# Side-chain substitutions in a minibinder against an Aquimarina helix-turn-helix protein

The target was the helix-turn-helix type 11 domain-containing protein from Aquimarina.

Target sequence: MNIIIKQIELIERVDQLIRLQATGSPDDLAYRLGISKTKLYRIINTMKSLGAPIEYDIAIQSFVYAEAVGFTFGFYPRQQKHKKLHPFVS

Starting binder sequence: DEIAAEPLDEKRRRAKRFLRVIRKQYREDVKDEIREHGLPDPAEQLAAYMAELDEQARAFSREAMAL

In silico complex, binder last:
């Protein structure tokens, strides 16, 4: 029952599906996650508040990132070279 | 390399911002659950849920600071 860990895990699942362009429609994604659409949109809004440029692409029926981003609230000690100006956050 | 050793302070700032955002959204989720289920004493129940989150946030911050 760790609320923060559950939120991190949920965000990480959504992030992974967005990167793969494999979320499906909002209904599909909510069903897969086992949550309501209201809670799904709160998760999406949380990710946007953290800087994620999420859009919905109707042609492929998936949430997508409008630009390449990284997600790093897992707190691992890996430091990548940002000199390459890549969107990765490591 | 100038950014290969990203400061620990940056990780801590990001963790604090993350917790602040999570707290705000969780508060709204709890308020909706209380209303949807018609629970008695909504202010007291909200305070209890937020106290649990705040306790867990302190534990999470301790882990983030240990790195």
């Amino acid at each position: 029952m760790n609320i923060i860990i559950k939120q991190i895990e949920l965000i990480e699942r959504v992030d992974q599906l967005i990167r793969l362009q494999a979320t499906g429609s909002p209904d599909d994604l909510a069903y897969r996650l086992g949550i309501s659409k209201t809670k799904l949109y709160r998760i999406i809004n949380t990710m946007k508040s953290l800087g994620a440029p999420i859009e919905y692409d109707i042609a492929i029926q998936s949430f997508v990132y409008a630009e390449a981003v990284g997600f790093t609230f897992g707190f691992y000690p890996r430091q990548q070279k940002h000199k390459k100006l890549h969107p990765f956050v490591s | 390399d100038e950014i290969a050793a990203e400061p620990l302070d940056e990780k801590r700032r990001r963790a604090k911002r993350f917790l602040r955002v999570i707290r705000k959204q969780y508060r709204e989720d709890v308020k909706d659950e209380i209303r949807e289920h018609g629970l008695p004493d909504p202010a007291e129940q909200l305070a209890a849920y937020m106290a649990e989150l705040d306790e867990q946030a302190r534990a999470f911050s301790r882990e983030a600071m240990a790195l």

All structures and binding changes described here were predicted by a computational model, and none was observed experimentally.

## Round 1

Engineered into the binder's first helix, Glu28 to Tyr was predicted to preserve binding. Both side chains lay against target Arg42, suggesting that this contact did not need a negative charge. Binder Asp29 stopped packing against the same arginine at no evident cost. The starting design remained the parent sequence.

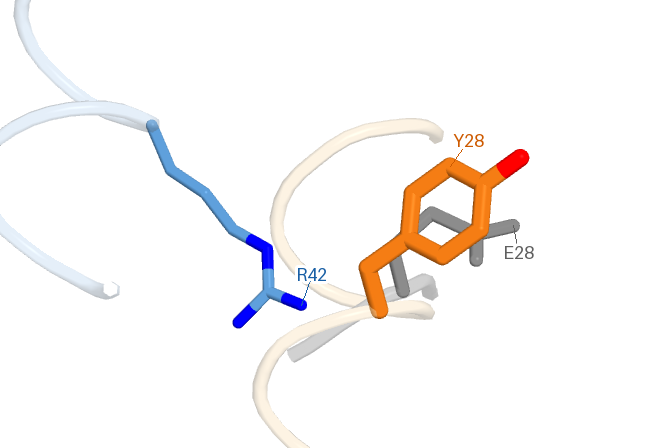
Glu28 to Tyr beside target Arg42, with the old side chain in gray, the new one in orange and the target in blue. Each close-up shows one of several predicted models, with close polar atoms joined by dashes; a bond that most other predictions lack is treated as absent in the text.

## Round 2

My read of the prediction for Ala15 to Leu was a probable gain in affinity. On the first helix, the alanine had only grazed target Phe75, and the leucine found no steady partner, although binder Gln25 now leaned on target Arg42. The local contacts did not explain the gain. Leu15 was carried forward.

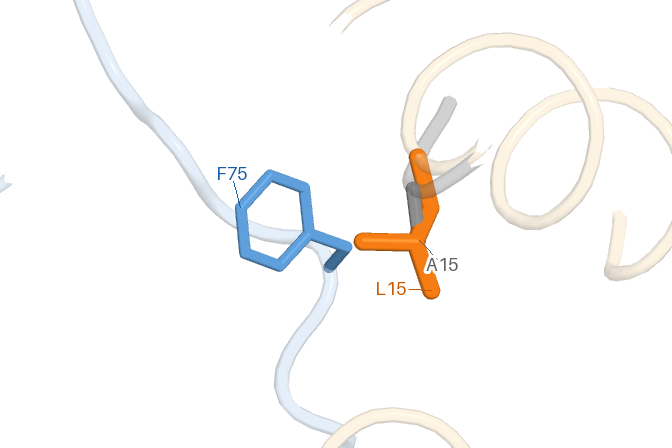
Ala15 to Leu, with target Phe75.

## Round 3

The binder carrying Lys11 to Val roughly matched the parent sequence in modelled binding. Neither residue at this first-helix position held a consistent contact with the target, so there was presumably little to lose. Lys11 stayed.

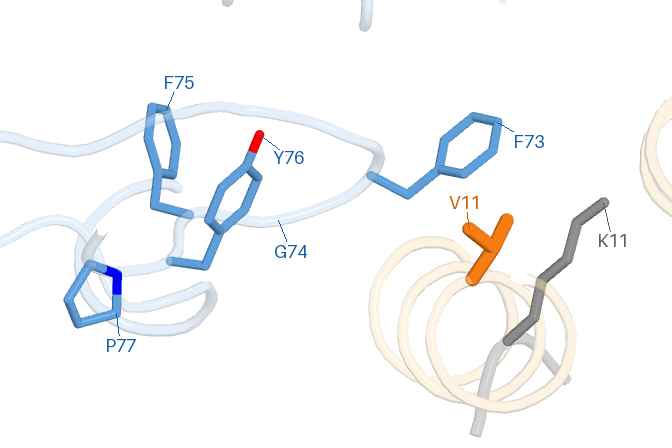
Lys11 to Val, with the target stretch from Phe73 to Pro77.

## Round 4

After Asp29 to Thr, the binder was expected to lose affinity. From the first helix, the aspartate had rested against target Lys39 and formed a salt bridge with target Arg42. Threonine offered only a hydrogen bond to that arginine, which also lost its contact with binder Glu28. A neutral hydroxyl was probably a poor replacement for a carboxylate on this basic patch, and Asp29 was retained.

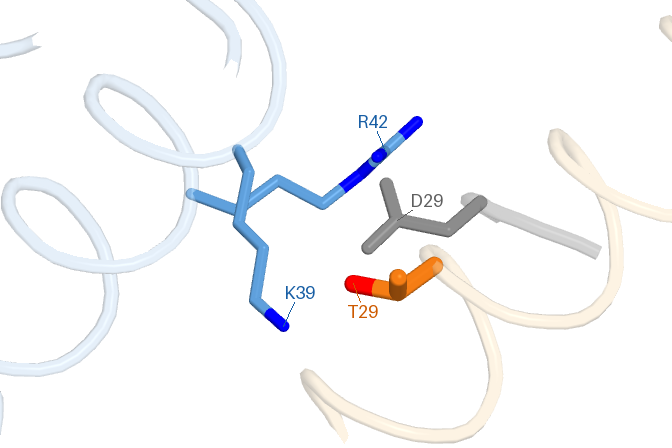
Asp29 to Thr, with target Lys39 and Arg42.

## Round 5

With Asp29 to Pro, the modelled interface was plausibly much less stable. The binder could not be placed reliably, leaving no new contacts to inspect. Proline removed the charge that paired with target Arg42 and, lacking a backbone amide hydrogen, may also have disrupted the first helix. The substitution was dropped.

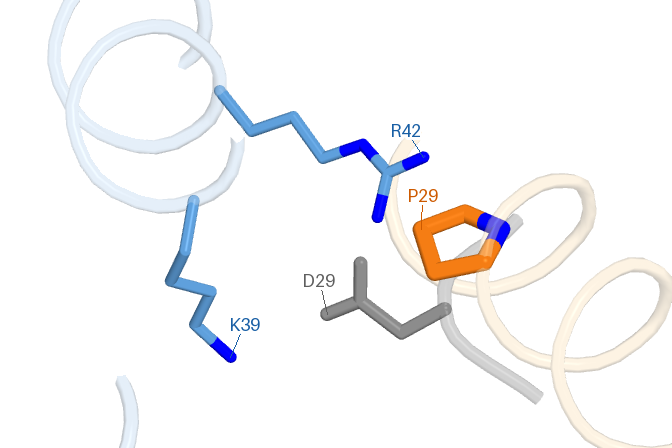
Asp29 to Pro, with target Lys39 and Arg42.

## Round 6

Applied together, Asp29 to Tyr and Leu53 to Asn were predicted to be strongly detrimental to binding. No trustworthy binding arrangement emerged. The first substitution removed the salt bridge to target Arg42, while the second put a polar amide where the second helix had met target Ile3 and Ile4. Either could have been responsible, and neither was kept.

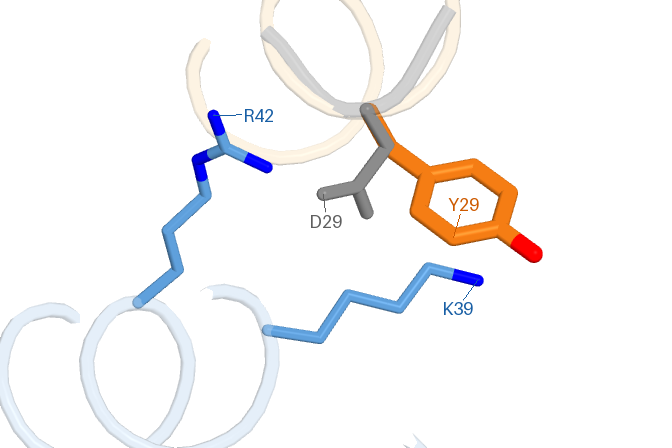
Asp29 to Tyr, with the variant laid onto the earlier design's pose beside target Lys39 and Arg42.

## Round 7

Introduced into the parent sequence, Arg14 to Leu loosened predicted binding. This first-helix arginine had donated a hydrogen bond to the backbone of target Thr72, which a leucine side chain cannot do. Leucine settled against target Phe73 and the binder shifted, separating its Arg17 from the backbone of target Ser49 and its Phe18 from target Phe73. The cost may have come from that wider rearrangement. Arg14 stayed.

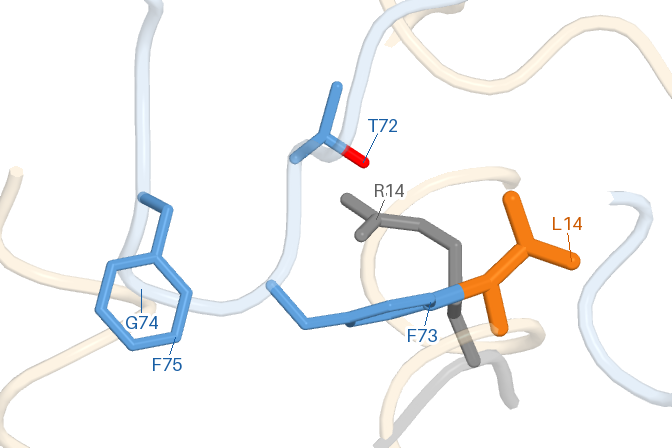
Arg14 to Leu, with target Thr72, Phe73, Gly74 and Phe75.

## Round 8

For Gln25 to Asn, I read the prediction as probably no real difference in affinity. The shorter amide, on the first helix, kept the hydrogen bond to target Gln7 and the packing against target Arg42, but lost the hydrogen bond to target Thr46. Binder Glu33 gained a salt bridge with target Lys39, while binder Arg17 released the backbone of target Ser49. These changes may have balanced, and the parent sequence stood.

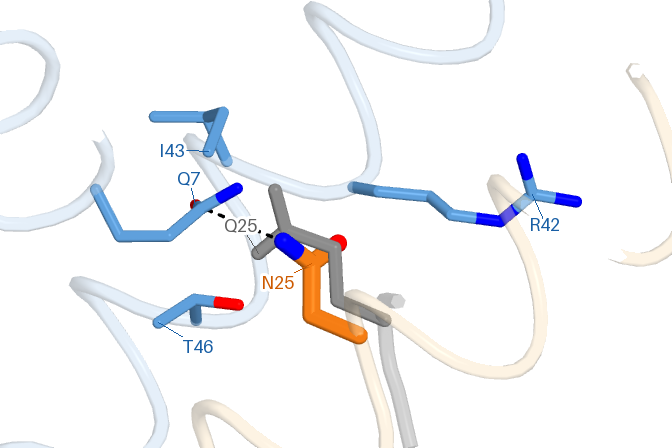
Gln25 to Asn, with target Gln7, Arg42, Ile43 and Thr46.

## Round 9

Carrying Glu28 to Tyr, this time alongside Leu15, the binder was about level with the parent sequence in computed binding. Its pose moved, but tyrosine lay against target Arg42 as glutamate had. An aromatic ring can be a reasonable neighbour for arginine, which might explain the tolerance. Glu28 was retained.

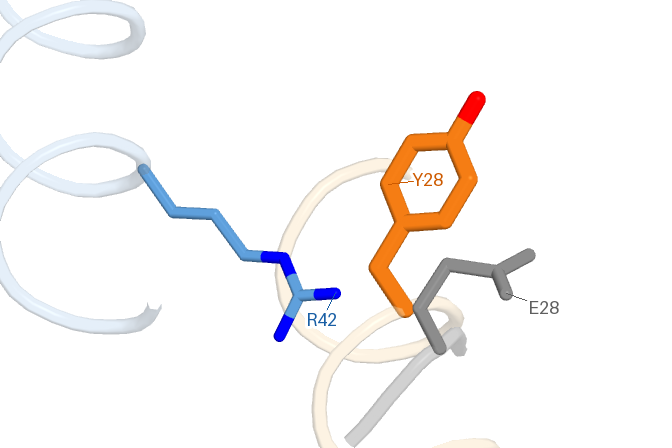
Glu28 to Tyr, with target Arg42.

## Round 10

After Ala5 to His and Phe60 to Tyr, the binder showed a predicted gain in affinity. Position 5, in the N-terminal loop, had no lasting target contact before or after. On the second helix, Tyr60 kept the phenylalanine's contacts with target Ile4, Ile5 and Ile8 and added target Phe73.

Elsewhere, target Tyr76 gained a hydrogen bond from binder Asp1 and packing from binder Ile3, and binder Gln25 settled against target Thr46. Broader coverage of the target may have helped, but neither substitution was tested alone. Both entered the parent sequence.

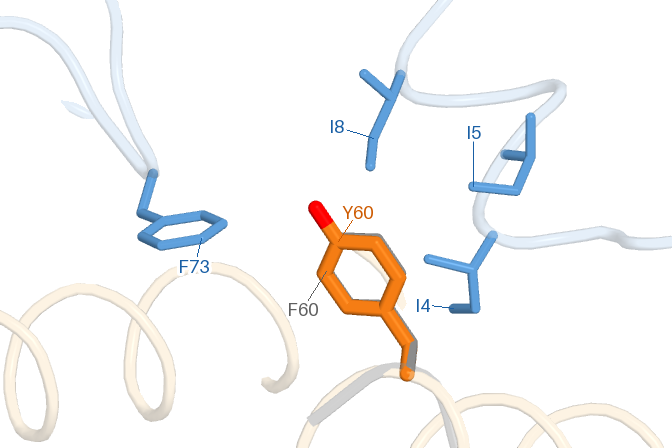
Phe60 to Tyr, with the old binder laid onto the new pose beside target Ile4, Ile5, Ile8 and Phe73.

## Round 11

The computed interface after Phe18 to Trp was plausibly far less stable. Projecting from the first helix, the phenylalanine had sat among target Ile8, Leu50, Phe71 and Phe73. I suspect the larger indole did not fit this hydrophobic pocket, although the variant gave no dependable structure in which to check. Phe18 stayed.

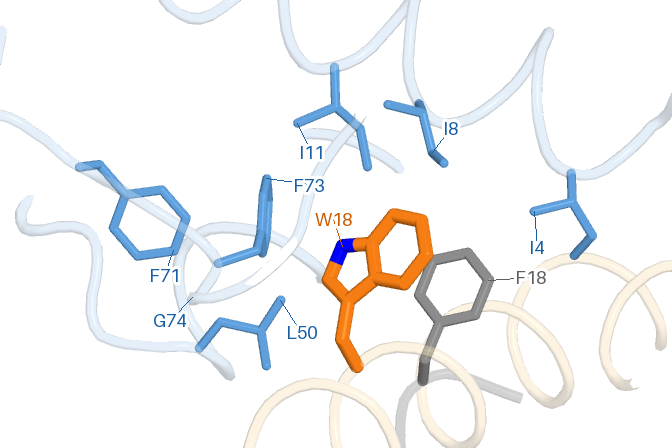
Phe18 to Trp, with target residues including Ile8, Leu50, Phe71 and Phe73.

## Round 12

Applied to this binder, Leu15 to Val was predicted to be detrimental to binding. By now the leucine rested on target Phe73, whereas valine met target Phe75. Binder Lys11 also lost target Phe73, and binder Asp1 and Ile3 let go of target Tyr76. Valine, like the original alanine, may have lacked the reach to support this edge of the interface. Leu15 was retained.

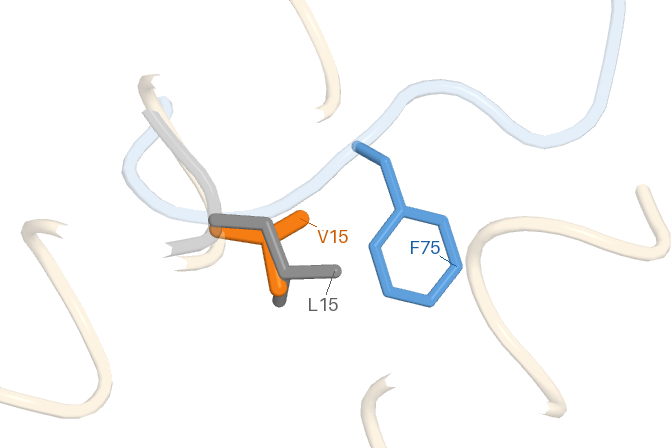
Leu15 to Val, with the old binder laid onto the new pose beside target Phe75.

## Round 13

Built into the second helix, Leu53 to Trp tightened predicted binding by a large margin. Leucine had touched target Ile3 and Ile4. Tryptophan kept the latter contact and added a hydrogen bond to target Gln7, probably suiting this site because an indole combines a broad nonpolar face with an NH donor.

Binder Ile22 gained a backbone hydrogen bond to target Gln7 and packing against target Ile8, and binder Arg14 bonded to the backbone of target Phe73. These gains apparently outweighed the contacts lost between binder Leu19 and target Ile4, and from binder Val21 and Gln25 to target Thr46. Trp53 was carried forward.

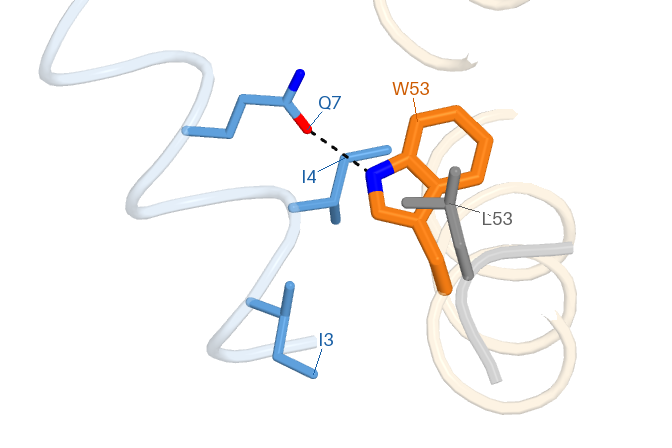
Leu53 to Trp, with target Ile3, Ile4 and Gln7.

## Round 14

I took the prediction for Tyr26 to Val as a probable loss in affinity. The first-helix tyrosine had covered target Ile3, while valine sat against target Gln7. Binder Tyr49 and Trp53 picked up contacts with target Ile3, but binder Trp53 and Ile22 both lost their hydrogen bonds to target Gln7. The larger ring may have helped hold that polar network in place. Tyr26 stayed.

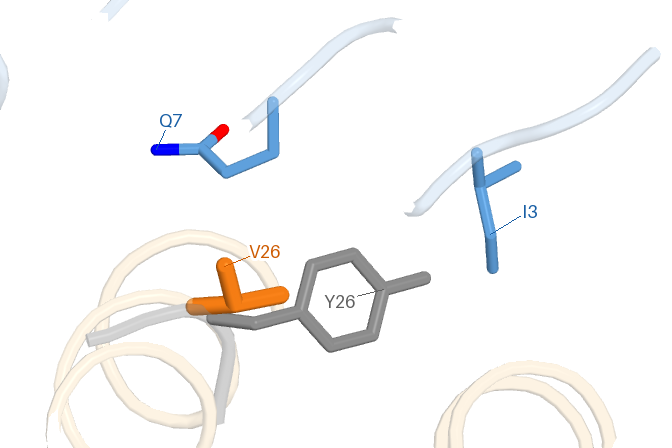
Tyr26 to Val, with target Ile3 and Gln7.

## Round 15

With Gln25 to Asn in the current background, the binder fell far short of the parent sequence in modelled binding. Asparagine still lay against target Arg42 and Thr46, but its hydrogen bond went to Thr46 in place of target Gln7. Binder Ile22 lost its packing against target Gln7 and Ile8, as did binder Gln56 against target Met1.

In round 8, asparagine had kept the bond to target Gln7 and was tolerated. The intervening substitutions may have made glutamine's extra methylene necessary to reach that partner. Gln25 was retained.

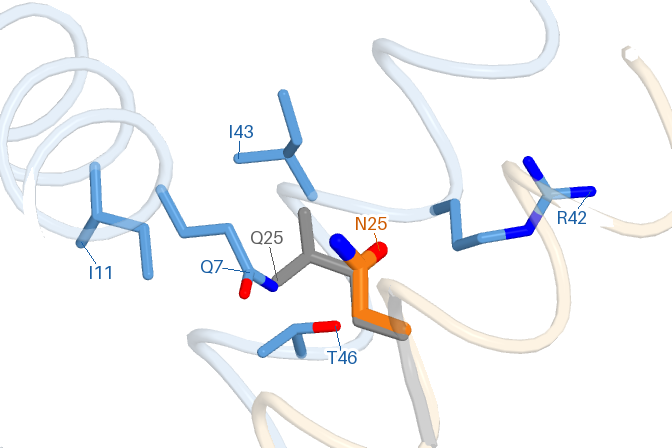
Gln25 to Asn, with target Gln7, Ile11, Arg42, Ile43 and Thr46.

## Round 16

After Lys11 to Arg, the expected affinity was on a par with that of the parent sequence. The lysine had come to lie against target Phe73, and arginine kept the charge without a stable contact. That packing therefore seemed to contribute little, and the substitution was not adopted.

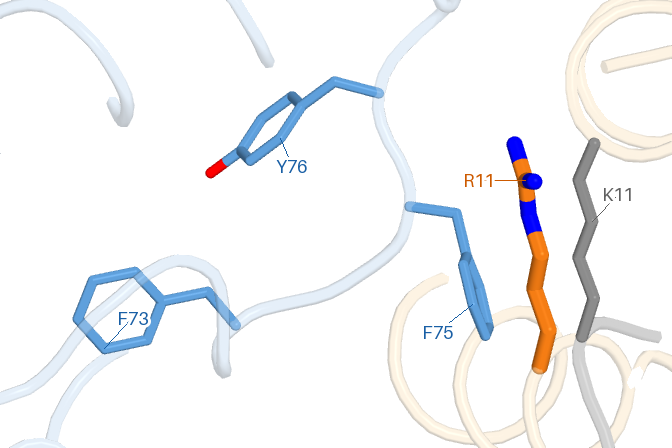
Lys11 to Arg, with target Phe73, Phe75 and Tyr76.

## Round 17

Following Glu6 to Met, the modelled interface was plausibly as stable as before. This loop glutamate had no regular partner, and methionine only brushed target Thr72. Binder Ile3 lost target Tyr76, and binder Arg14 lost its hydrogen bonds to the backbone of target Thr72 and Phe73. Those bonds seemed dispensable here, so the loss in round 7 may have involved more than a missing hydrogen bond. Glu6 stayed.

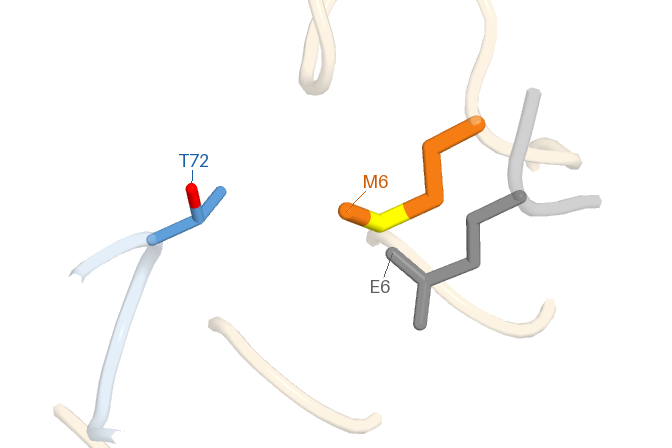
Glu6 to Met, with target Thr72.

## Round 18

Made together, Ile22 to Leu and Ala64 to Met were predicted to be neutral for binding. On the first helix, Leu22 preserved the backbone hydrogen bond to target Gln7 and the packing against target Gln7 and Ile8, and also reached target Ile11. On the second, Met64 touched target Phe73 as alanine had. Binder Gln56 and Ala59 lost packing against target Ile4 and Met1, respectively, perhaps offsetting any benefit. Neither substitution was kept.

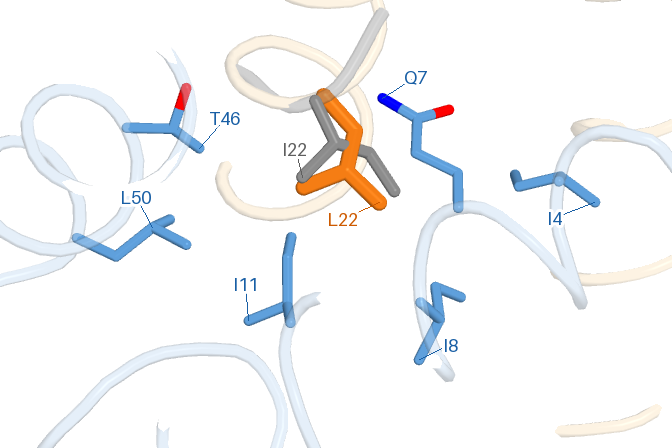
Ile22 to Leu, with target residues including Gln7, Ile8 and Ile11.

## The resulting design and what the target wants

The best design came from round 13 and ranked far above the start in predicted binding, with a confidently modelled interface. It carried Ala5 to His, Ala15 to Leu, Leu53 to Trp and Phe60 to Tyr.

Final binder sequence: DEIAHEPLDEKRRRLKRFLRVIRKQYREDVKDEIREHGLPDPAEQLAAYMAEWDEQARAYSREAMAL

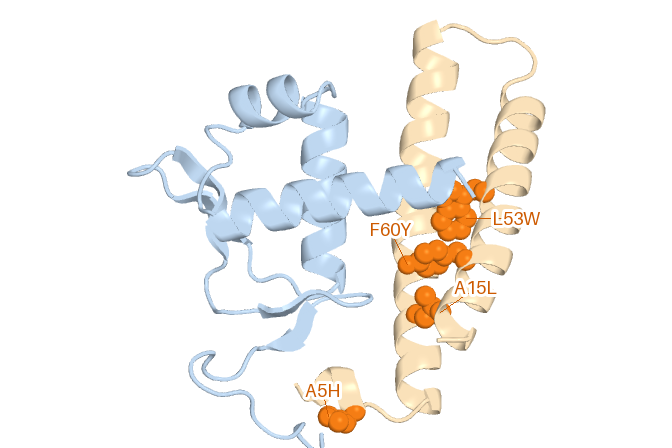
The whole final complex, with the target in pale blue, the binder in pale orange and the side chains that differ from the start as orange spheres.

The predictions favored well-fitted nonpolar side chains over the target's Ile4, Ile8, Leu50, Phe71 and Phe73. On the binder, that meant phenylalanine at 18, leucine at 15 and an aromatic ring at 60, where tyrosine was tested only together with His5.

Around target Gln7, they favored hydrogen bonds from binder Trp53, Gln25 and the backbone of residue 22, with binder Tyr26 covering target Ile3 nearby. Binder Gln56 bonded to the target's N-terminal backbone, though it was never varied. At the basic patch of target Lys39 and Arg42, the acidic binder Asp29 ranked above every replacement tried.

The binder changes to avoid, by these predictions, were tryptophan at 18, smaller side chains at 15 or 26, leucine at 14, and an uncharged residue at 29, especially proline. Positions 6, 11 and 28 tolerated the substitutions tried. Shortening Gln25 was harmless in one background and very costly in another, so a tolerated substitution is worth checking again once the surrounding interface has changed.